# Mutating a minibinder against a zinc finger/thioredoxin putative domain-containing protein

The starting design was a 94-residue minibinder that laid two helices against the N-terminal helix and C-terminal strand of its target, a zinc finger/thioredoxin putative domain-containing protein from Gammaproteobacteria.

Target: MSNKRVMRWIGAGKSIATDPSVKVLCPVCQKVYLKVRDIPNENNPSEVERQMLCDKCGAFNVLRLTR

Starting design: NNFLNKIPDSGVVRFMVNYITGVLENEPLDDEDFEDLLEVVGEFAEEYPRSELMKELFDKIRAKMIEDGASEKTMRRFERIQRRFLRLFRLLNQ

Modelled complex:
Amino acid sequence: MSNKRVMRWIGAGKSIATDPSVKVLCPVCQKVYLKVRDIPNENNPSEVERQMLCDKCGAFNVLRLTR
Amino acid sequence: NNFLNKIPDSGVVRFMVNYITGVLENEPLDDEDFEDLLEVVGEFAEEYPRSELMKELFDKIRAKMIEDGASEKTMRRFERIQRRFLRLFRLLNQ
């Protein structure tokens, strides 16, 4: 049953896409905030890879954003 | 007003589509699962009526619902949501 996790991940992505500093609980473990890190695309500087990582349980997802 | 950097190919829509596609490919789903997915997809369909990724996602969901034997009631809800999206998609992409 991963449906509530699916909803939480999508909500996290929406929030963090808007503001990378927003405090969002890990959608998997719900115990710590996701860590957010932007990795610029060196081949296309208008693009950024915004990583979302949980340091506690290792959950990970990525947004690909353009400026 | 730049809520999301997502016109026409929003990073949030791509994220949602990729995540749901992974769920569709890796798990058997029941009606409760489909109803939860349709709630999210329905919201995104209203927010991103021009998205080709959304159009493609509806096709993937339908195929999975058939494969996993979604109930007639759940399939009708899917079809109402998809029909509303496609009407707007066609109007806005002409």

On binder helix 1, F15 sat among target W9, G13, M52, N61 and L63, while M16, Y19, I20 and V23 covered target V6, W9 and I10. Binder helix 2 ran from hydrogen bonds with target N3 to a salt bridge with target K14. Every structure and binding outcome here was computed, not measured.

## Design 1: R14L, D33N, E39K

R14L, D33N and E39K left predicted binding about the same. Position 14 lost its hydrogen bond to the target R64 backbone, and position 33 its bond to target N3, suggesting that neither was essential. Position 39 stayed off the interface.

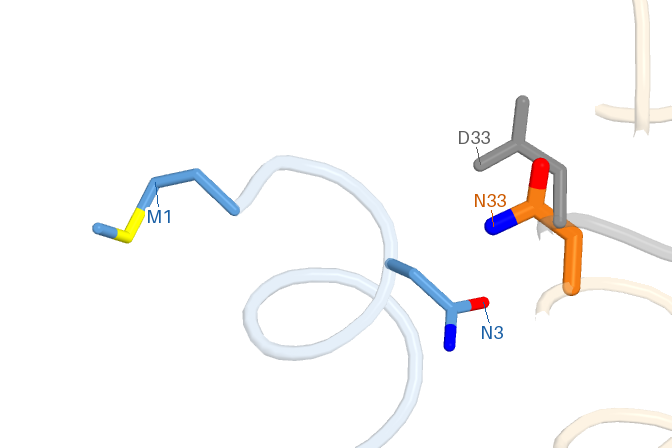
D33N beside target M1 and N3, with the old side chain gray, the new orange and target residues blue. Here and below, any dashes link polar atoms that lie close in one sampled model; only those that persist from model to model count as bonds in the text.

## Design 2: V12E, Y19D, D33L

V12E, Y19D and D33L gave a predicted loss. Acids replaced the residues resting on target K14, V6 and W9, and leucine could not reproduce the side-chain hydrogen bond to target N3. The binder could not be placed reliably, leaving the cause unresolved.

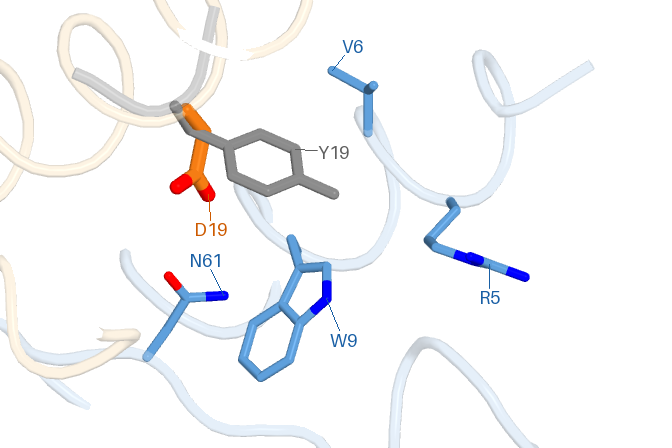
Y19D overlaid on the earlier pose, with target R5, V6, W9 and N61.

## Design 3: R14K

R14K was predicted to be neutral. Lysine kept the charge but dropped the hydrogen bond to the target R64 backbone, again implying that this helix 1 contact mattered little.

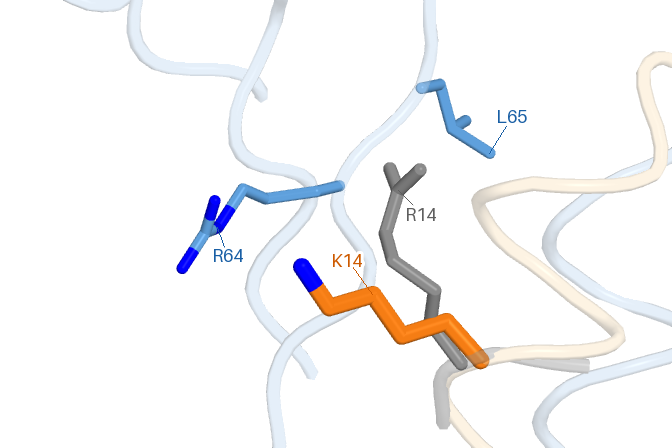
R14K with target R64 and L65.

## Design 4: E32Q

The prediction hardly moved with E32Q. This helix 2 glutamate had only grazed target N3, so glutamine, which made no lasting contact, probably gave up little.

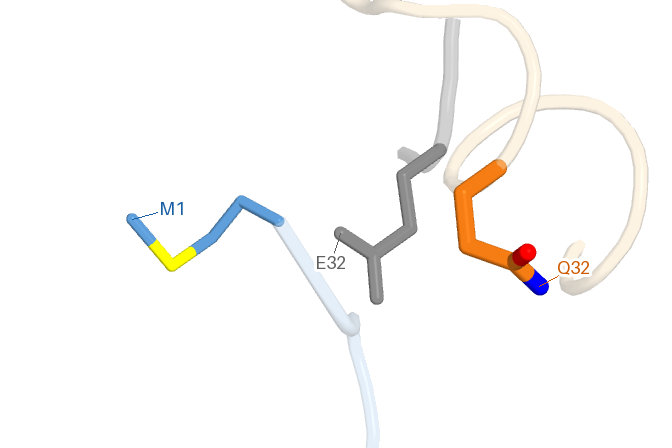
E32Q with target M1.

## Design 5: F3A, F15Y, D36T

F3A, F15Y and D36T brought no clear predicted change. Tyrosine kept the phenylalanine's contacts, reached target I10 and hydrogen-bonded to the target W9 backbone. Binder T36 lost the hydrogen bond to target N3 but added packing against target M7, while position 3 stayed unengaged. These effects may have offset one another.

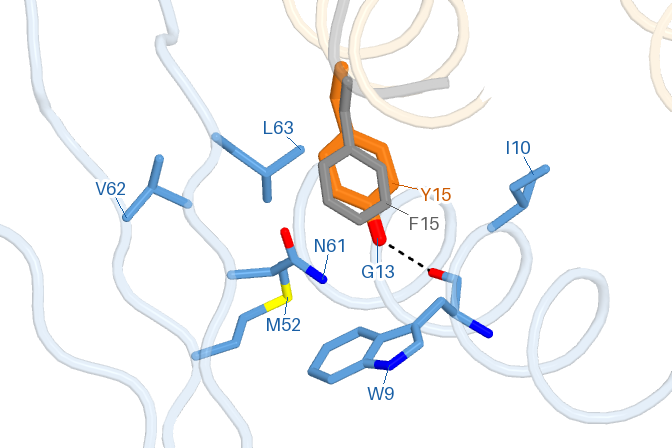
F15Y among target W9, I10, G13, M52, N61, V62 and L63.

## Design 6: I7G, V23L

I7G and V23L produced a predicted gain. Loop position 7 made no stable target contact, whereas the longer side chain at 23 moved from target V6 to N3. Binder F15 also reached target I10, and binder Y19 hydrogen-bonded to target N61, suggesting that helix 1 had settled more snugly. Both mutations were carried forward as the working design.

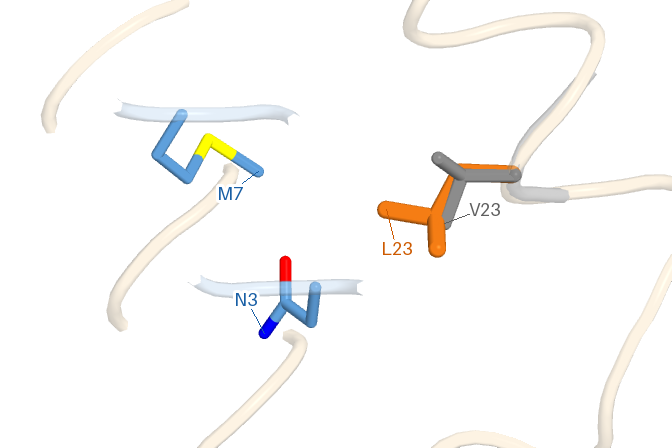
V23L with target N3 and M7, the old binder overlaid on the new pose.

## Design 7: L37F

L37F led to a predicted loss. The ring kept contact with target M7 and reached target N3, but neighbouring binder D33 stopped packing there. The added bulk may have crowded this part of helix 2.

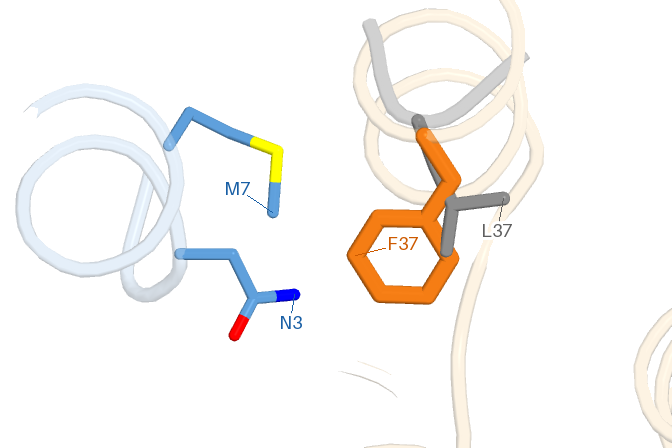
L37F with target N3 and M7.

## Design 8: F3M, F44M

A predicted loss followed F3M and F44M. In the working design, F3 lay against target V48, L65 and R67, and binder F44 against target I10 and K14. Neither methionine held a contact, perhaps because flexible chains cover these surfaces less well than rings.

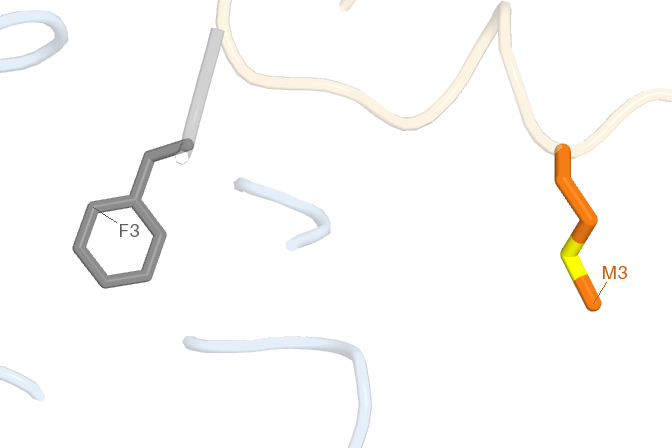
F3M, the old binder overlaid on the new pose, with no target residue near enough to draw.

## Design 9: F15N, Y19N

With F15N and Y19N, predicted binding stayed level. Two large helix 1 rings became small amides, and the binder docked differently. Its N15 only brushed target L65, while its N19 hydrogen-bonded to the target I10 backbone and met target G13 and L63. The new arrangement may have compensated for the lost aromatic packing.

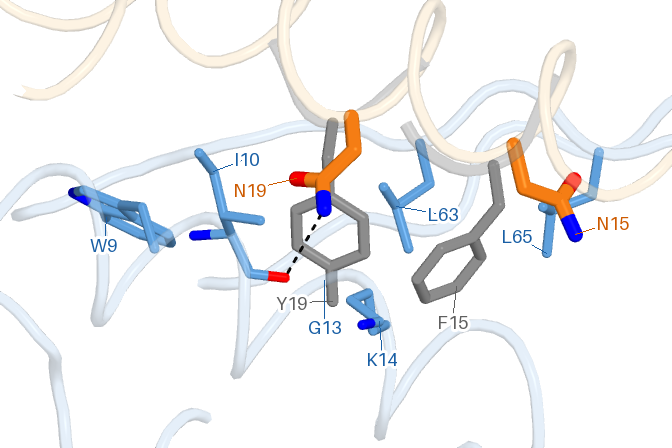
F15N and Y19N with target W9, I10, G13, K14, L63 and L65, the old binder overlaid on the new pose.

## Design 10: N1H, V12E, Y19H

N1H, V12E and Y19H caused a large predicted loss. Binder N1 had been peripheral, but V12 had rested on target K14, and binder Y19 on target V6, W9, I10 and N61. The helix 1 mutations were therefore likelier causes, although no reliable pose emerged.

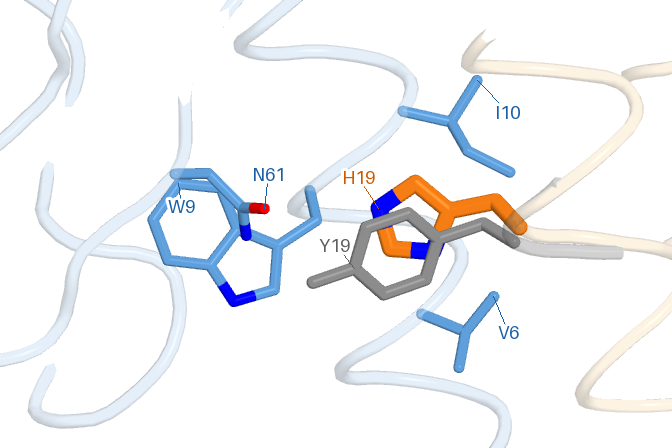
Y19H overlaid on the earlier pose, with target V6, W9, I10 and N61.

## Design 11: N2Q

N2Q made no appreciable predicted difference. Neither amide at this loop position engaged the target.

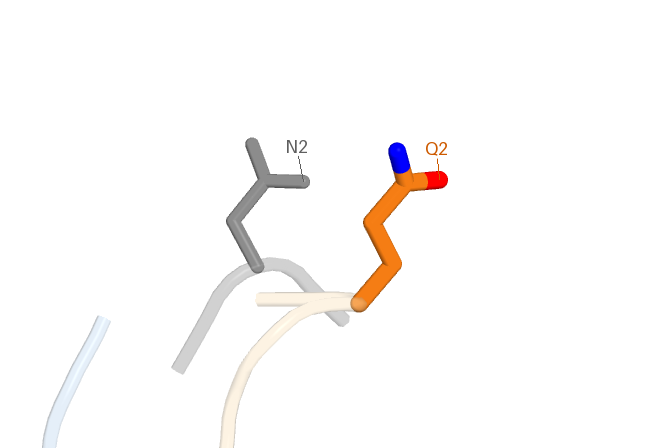
N2Q, with no target residue near enough to draw.

## Design 12: V12H, Y19W, L37V

V12H, Y19W and L37V resulted in a large predicted loss. In a different pose, tryptophan took over the patch around target W9, M52 and L63 where binder F15 had sat. Position 12 left target K14, and position 37 traded target M7 for a glancing touch on V6. The new packing apparently did not repay these changes.

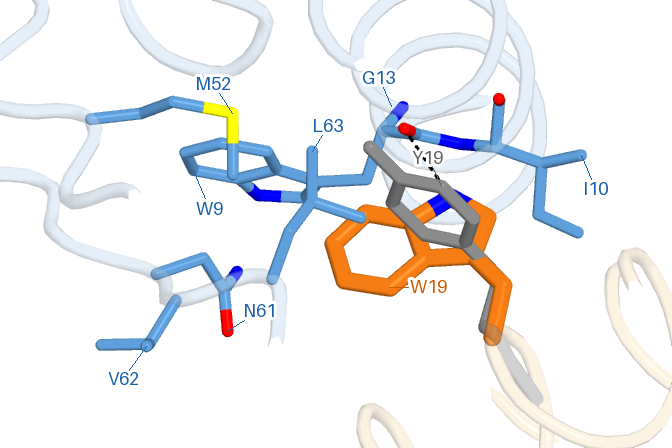
Y19W with target W9, G13, M52, N61 and L63, the old binder overlaid on the new pose.

## Design 13: G7I, V12G, Y19F

For G7I, V12G and Y19F, the predicted loss was large. Besides restoring the loop isoleucine, they removed the side chain lying on target K14 and the hydroxyl able to bond with target N61. Glycine may also have weakened helix 1, but there was no dependable pose to interpret.

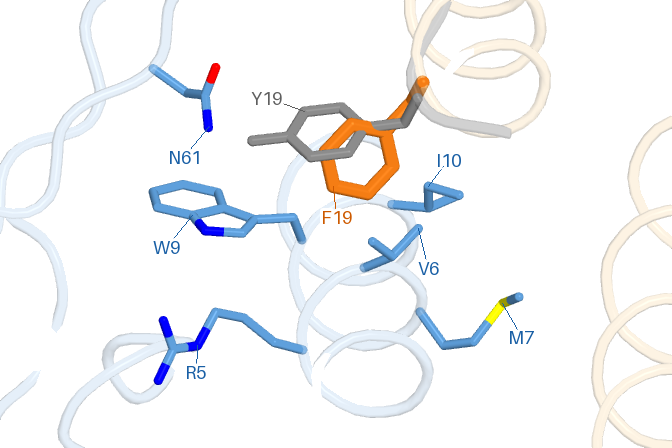
Y19F overlaid on the earlier pose, with target R5, V6, M7, W9, I10 and N61.

## Design 14: Y19E

Y19E gave a large predicted gain and entered the working design. Glutamate released target V6 and W9 but kept the packing on target I10 and the hydrogen bond to target N61. Binder F15 exchanged target I10 for V62. A slimmer polar side chain may have let that ring sit better against the strand, though the contacts hardly explain so large an effect.

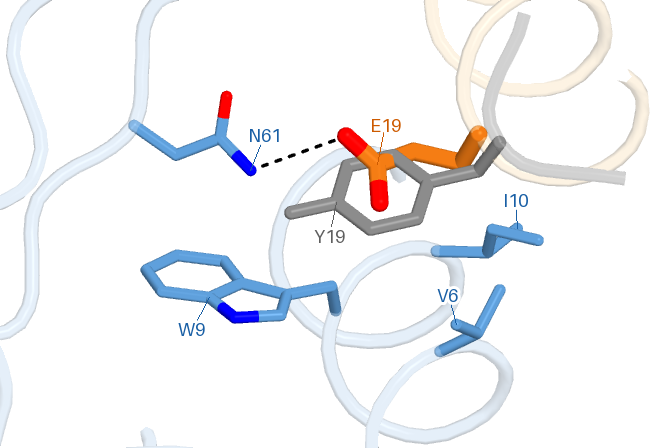
Y19E with target V6, W9, I10 and N61.

## Design 15: G7S, I20L, E32H

G7S, I20L and E32H left the prediction essentially unchanged. Binder L20 touched target M7 as well as I10, while position 32 lost a salt bridge it had by then formed with target K4. The two effects may have cancelled, and position 7 remained uninvolved.

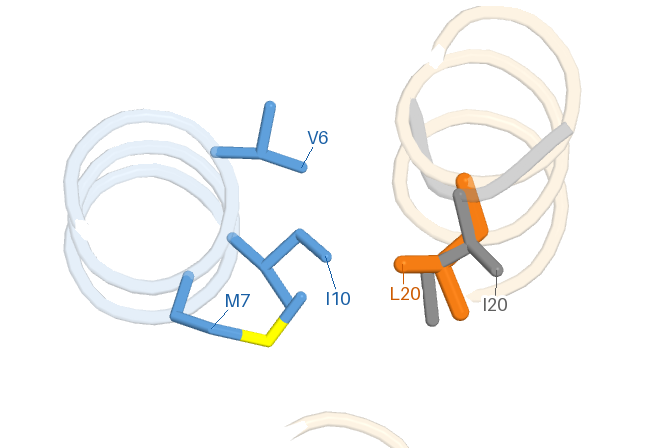
I20L with target V6, M7 and I10.

## Design 16: P8E, E19Q, L37Q

P8E, E19Q and L37Q yielded a predicted gain, and all three joined the working design. Where leucine had skimmed target M7, binder Q37 packed against it and hydrogen-bonded to target N3, as binder D33 gave up a bond to that residue. Binder Q19 kept target I10 but lost the bond to target N61, and loop position 8 made no lasting contact. Position 37 was a plausible source of the gain, but was not isolated.

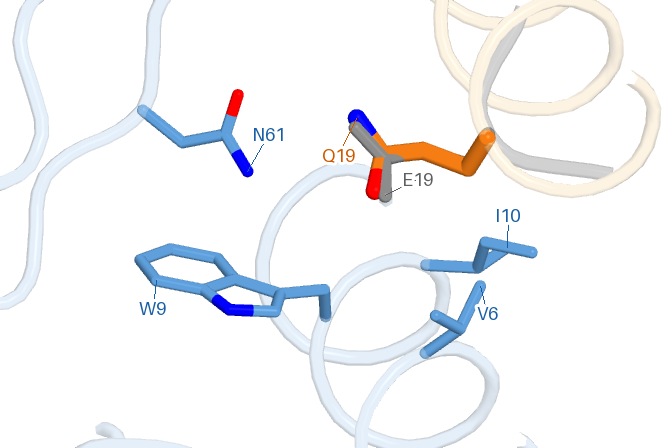
E19Q with target V6, W9, I10 and N61.

## Design 17: L23F, D33E, Q37S

L23F, D33E and Q37S showed a predicted loss. Phenylalanine kept the contacts with target N3 and V6, but positions 33 and 37 lost their hydrogen bonds to target N3, and the short serine scarcely reached target M7. A new bond from binder D36 to target N3 apparently did not compensate, and binder E32 lost its salt bridge to target K4.

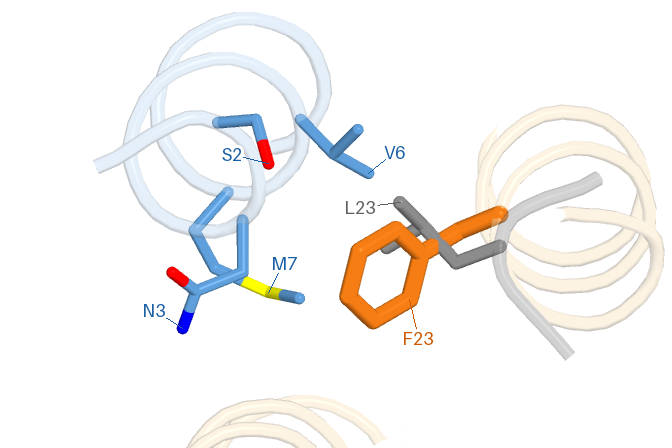
L23F with target S2, N3, V6 and M7.

## Design 18: F15V, D33E

F15V and D33E brought a large predicted loss. Valine retained only target W9 and L63, and binder E33 left target N3. The pose shifted, pulling binder I20 off target I10 and binder L23 off target N3. An underfilled site at position 15 was a likely factor, though D33E may have contributed.

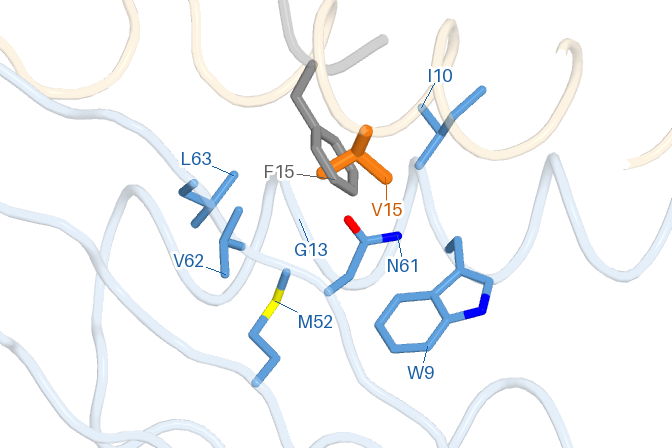
F15V among target W9, I10, G13, M52, N61, V62 and L63.

## Design 19: G11Y, L23H

G11Y and L23H registered a predicted loss. Tyrosine packed against target A17 and L65, and histidine added contact with target S2 and a hydrogen bond to target N3. Binder V12 lost target A17, but the otherwise richer contacts did not explain the result.

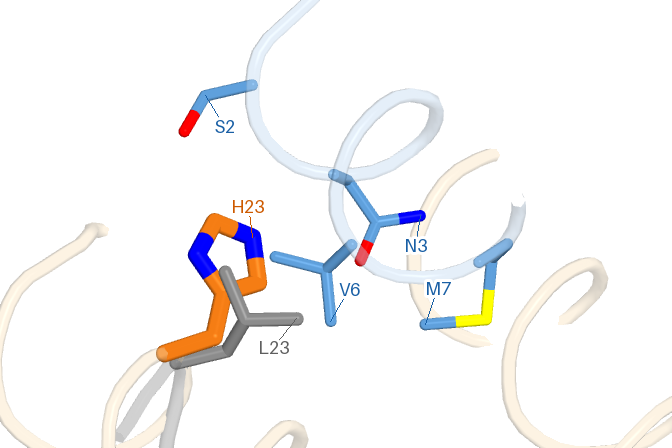
L23H with target S2, N3, V6 and M7.

## What the target favored

Design 16 was the best overall. Carrying I7G, P8E, Y19Q, V23L and L37Q, it showed a large predicted gain over the start and a confidently modelled interface.

Final design: NNFLNKGEDSGVVRFMVNQITGLLENEPLDDEDFEDQLEVVGEFAEEYPRSELMKELFDKIRAKMIEDGASEKTMRRFERIQRRFLRLFRLLNQ

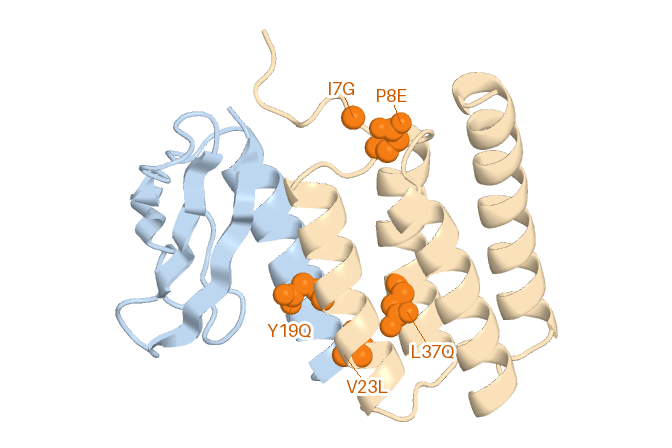
The final complex, with the target pale blue, the binder pale orange and mutated side chains as orange spheres.

In this pose, the predictions favored an aromatic ring at binder position 15, lodged between target W9 and G13 and strand residues M52 and N61 to L63. Asparagine there broke even only in another pose. Hydrophobic binder M16, I20, V40 and F44 surrounded target I10, while binder L23 covered target N3 and V6. At position 19, glutamate was preferred to tyrosine, and glutamine also fitted.

Polar partners suited the edges: binder D33 and Q37 for target N3, binder E32 and D36 for target K4, and binder E43 and E47 for target K14.

The predictions argued against phenylalanine at 37, replacing both F3 and F44 with methionine, and shrinking position 15 or 37 alongside D33E. They also favored keeping binder V12, although every replacement came with a mutation at 19. Extra contacts from bulkier residues did not guarantee a predicted gain.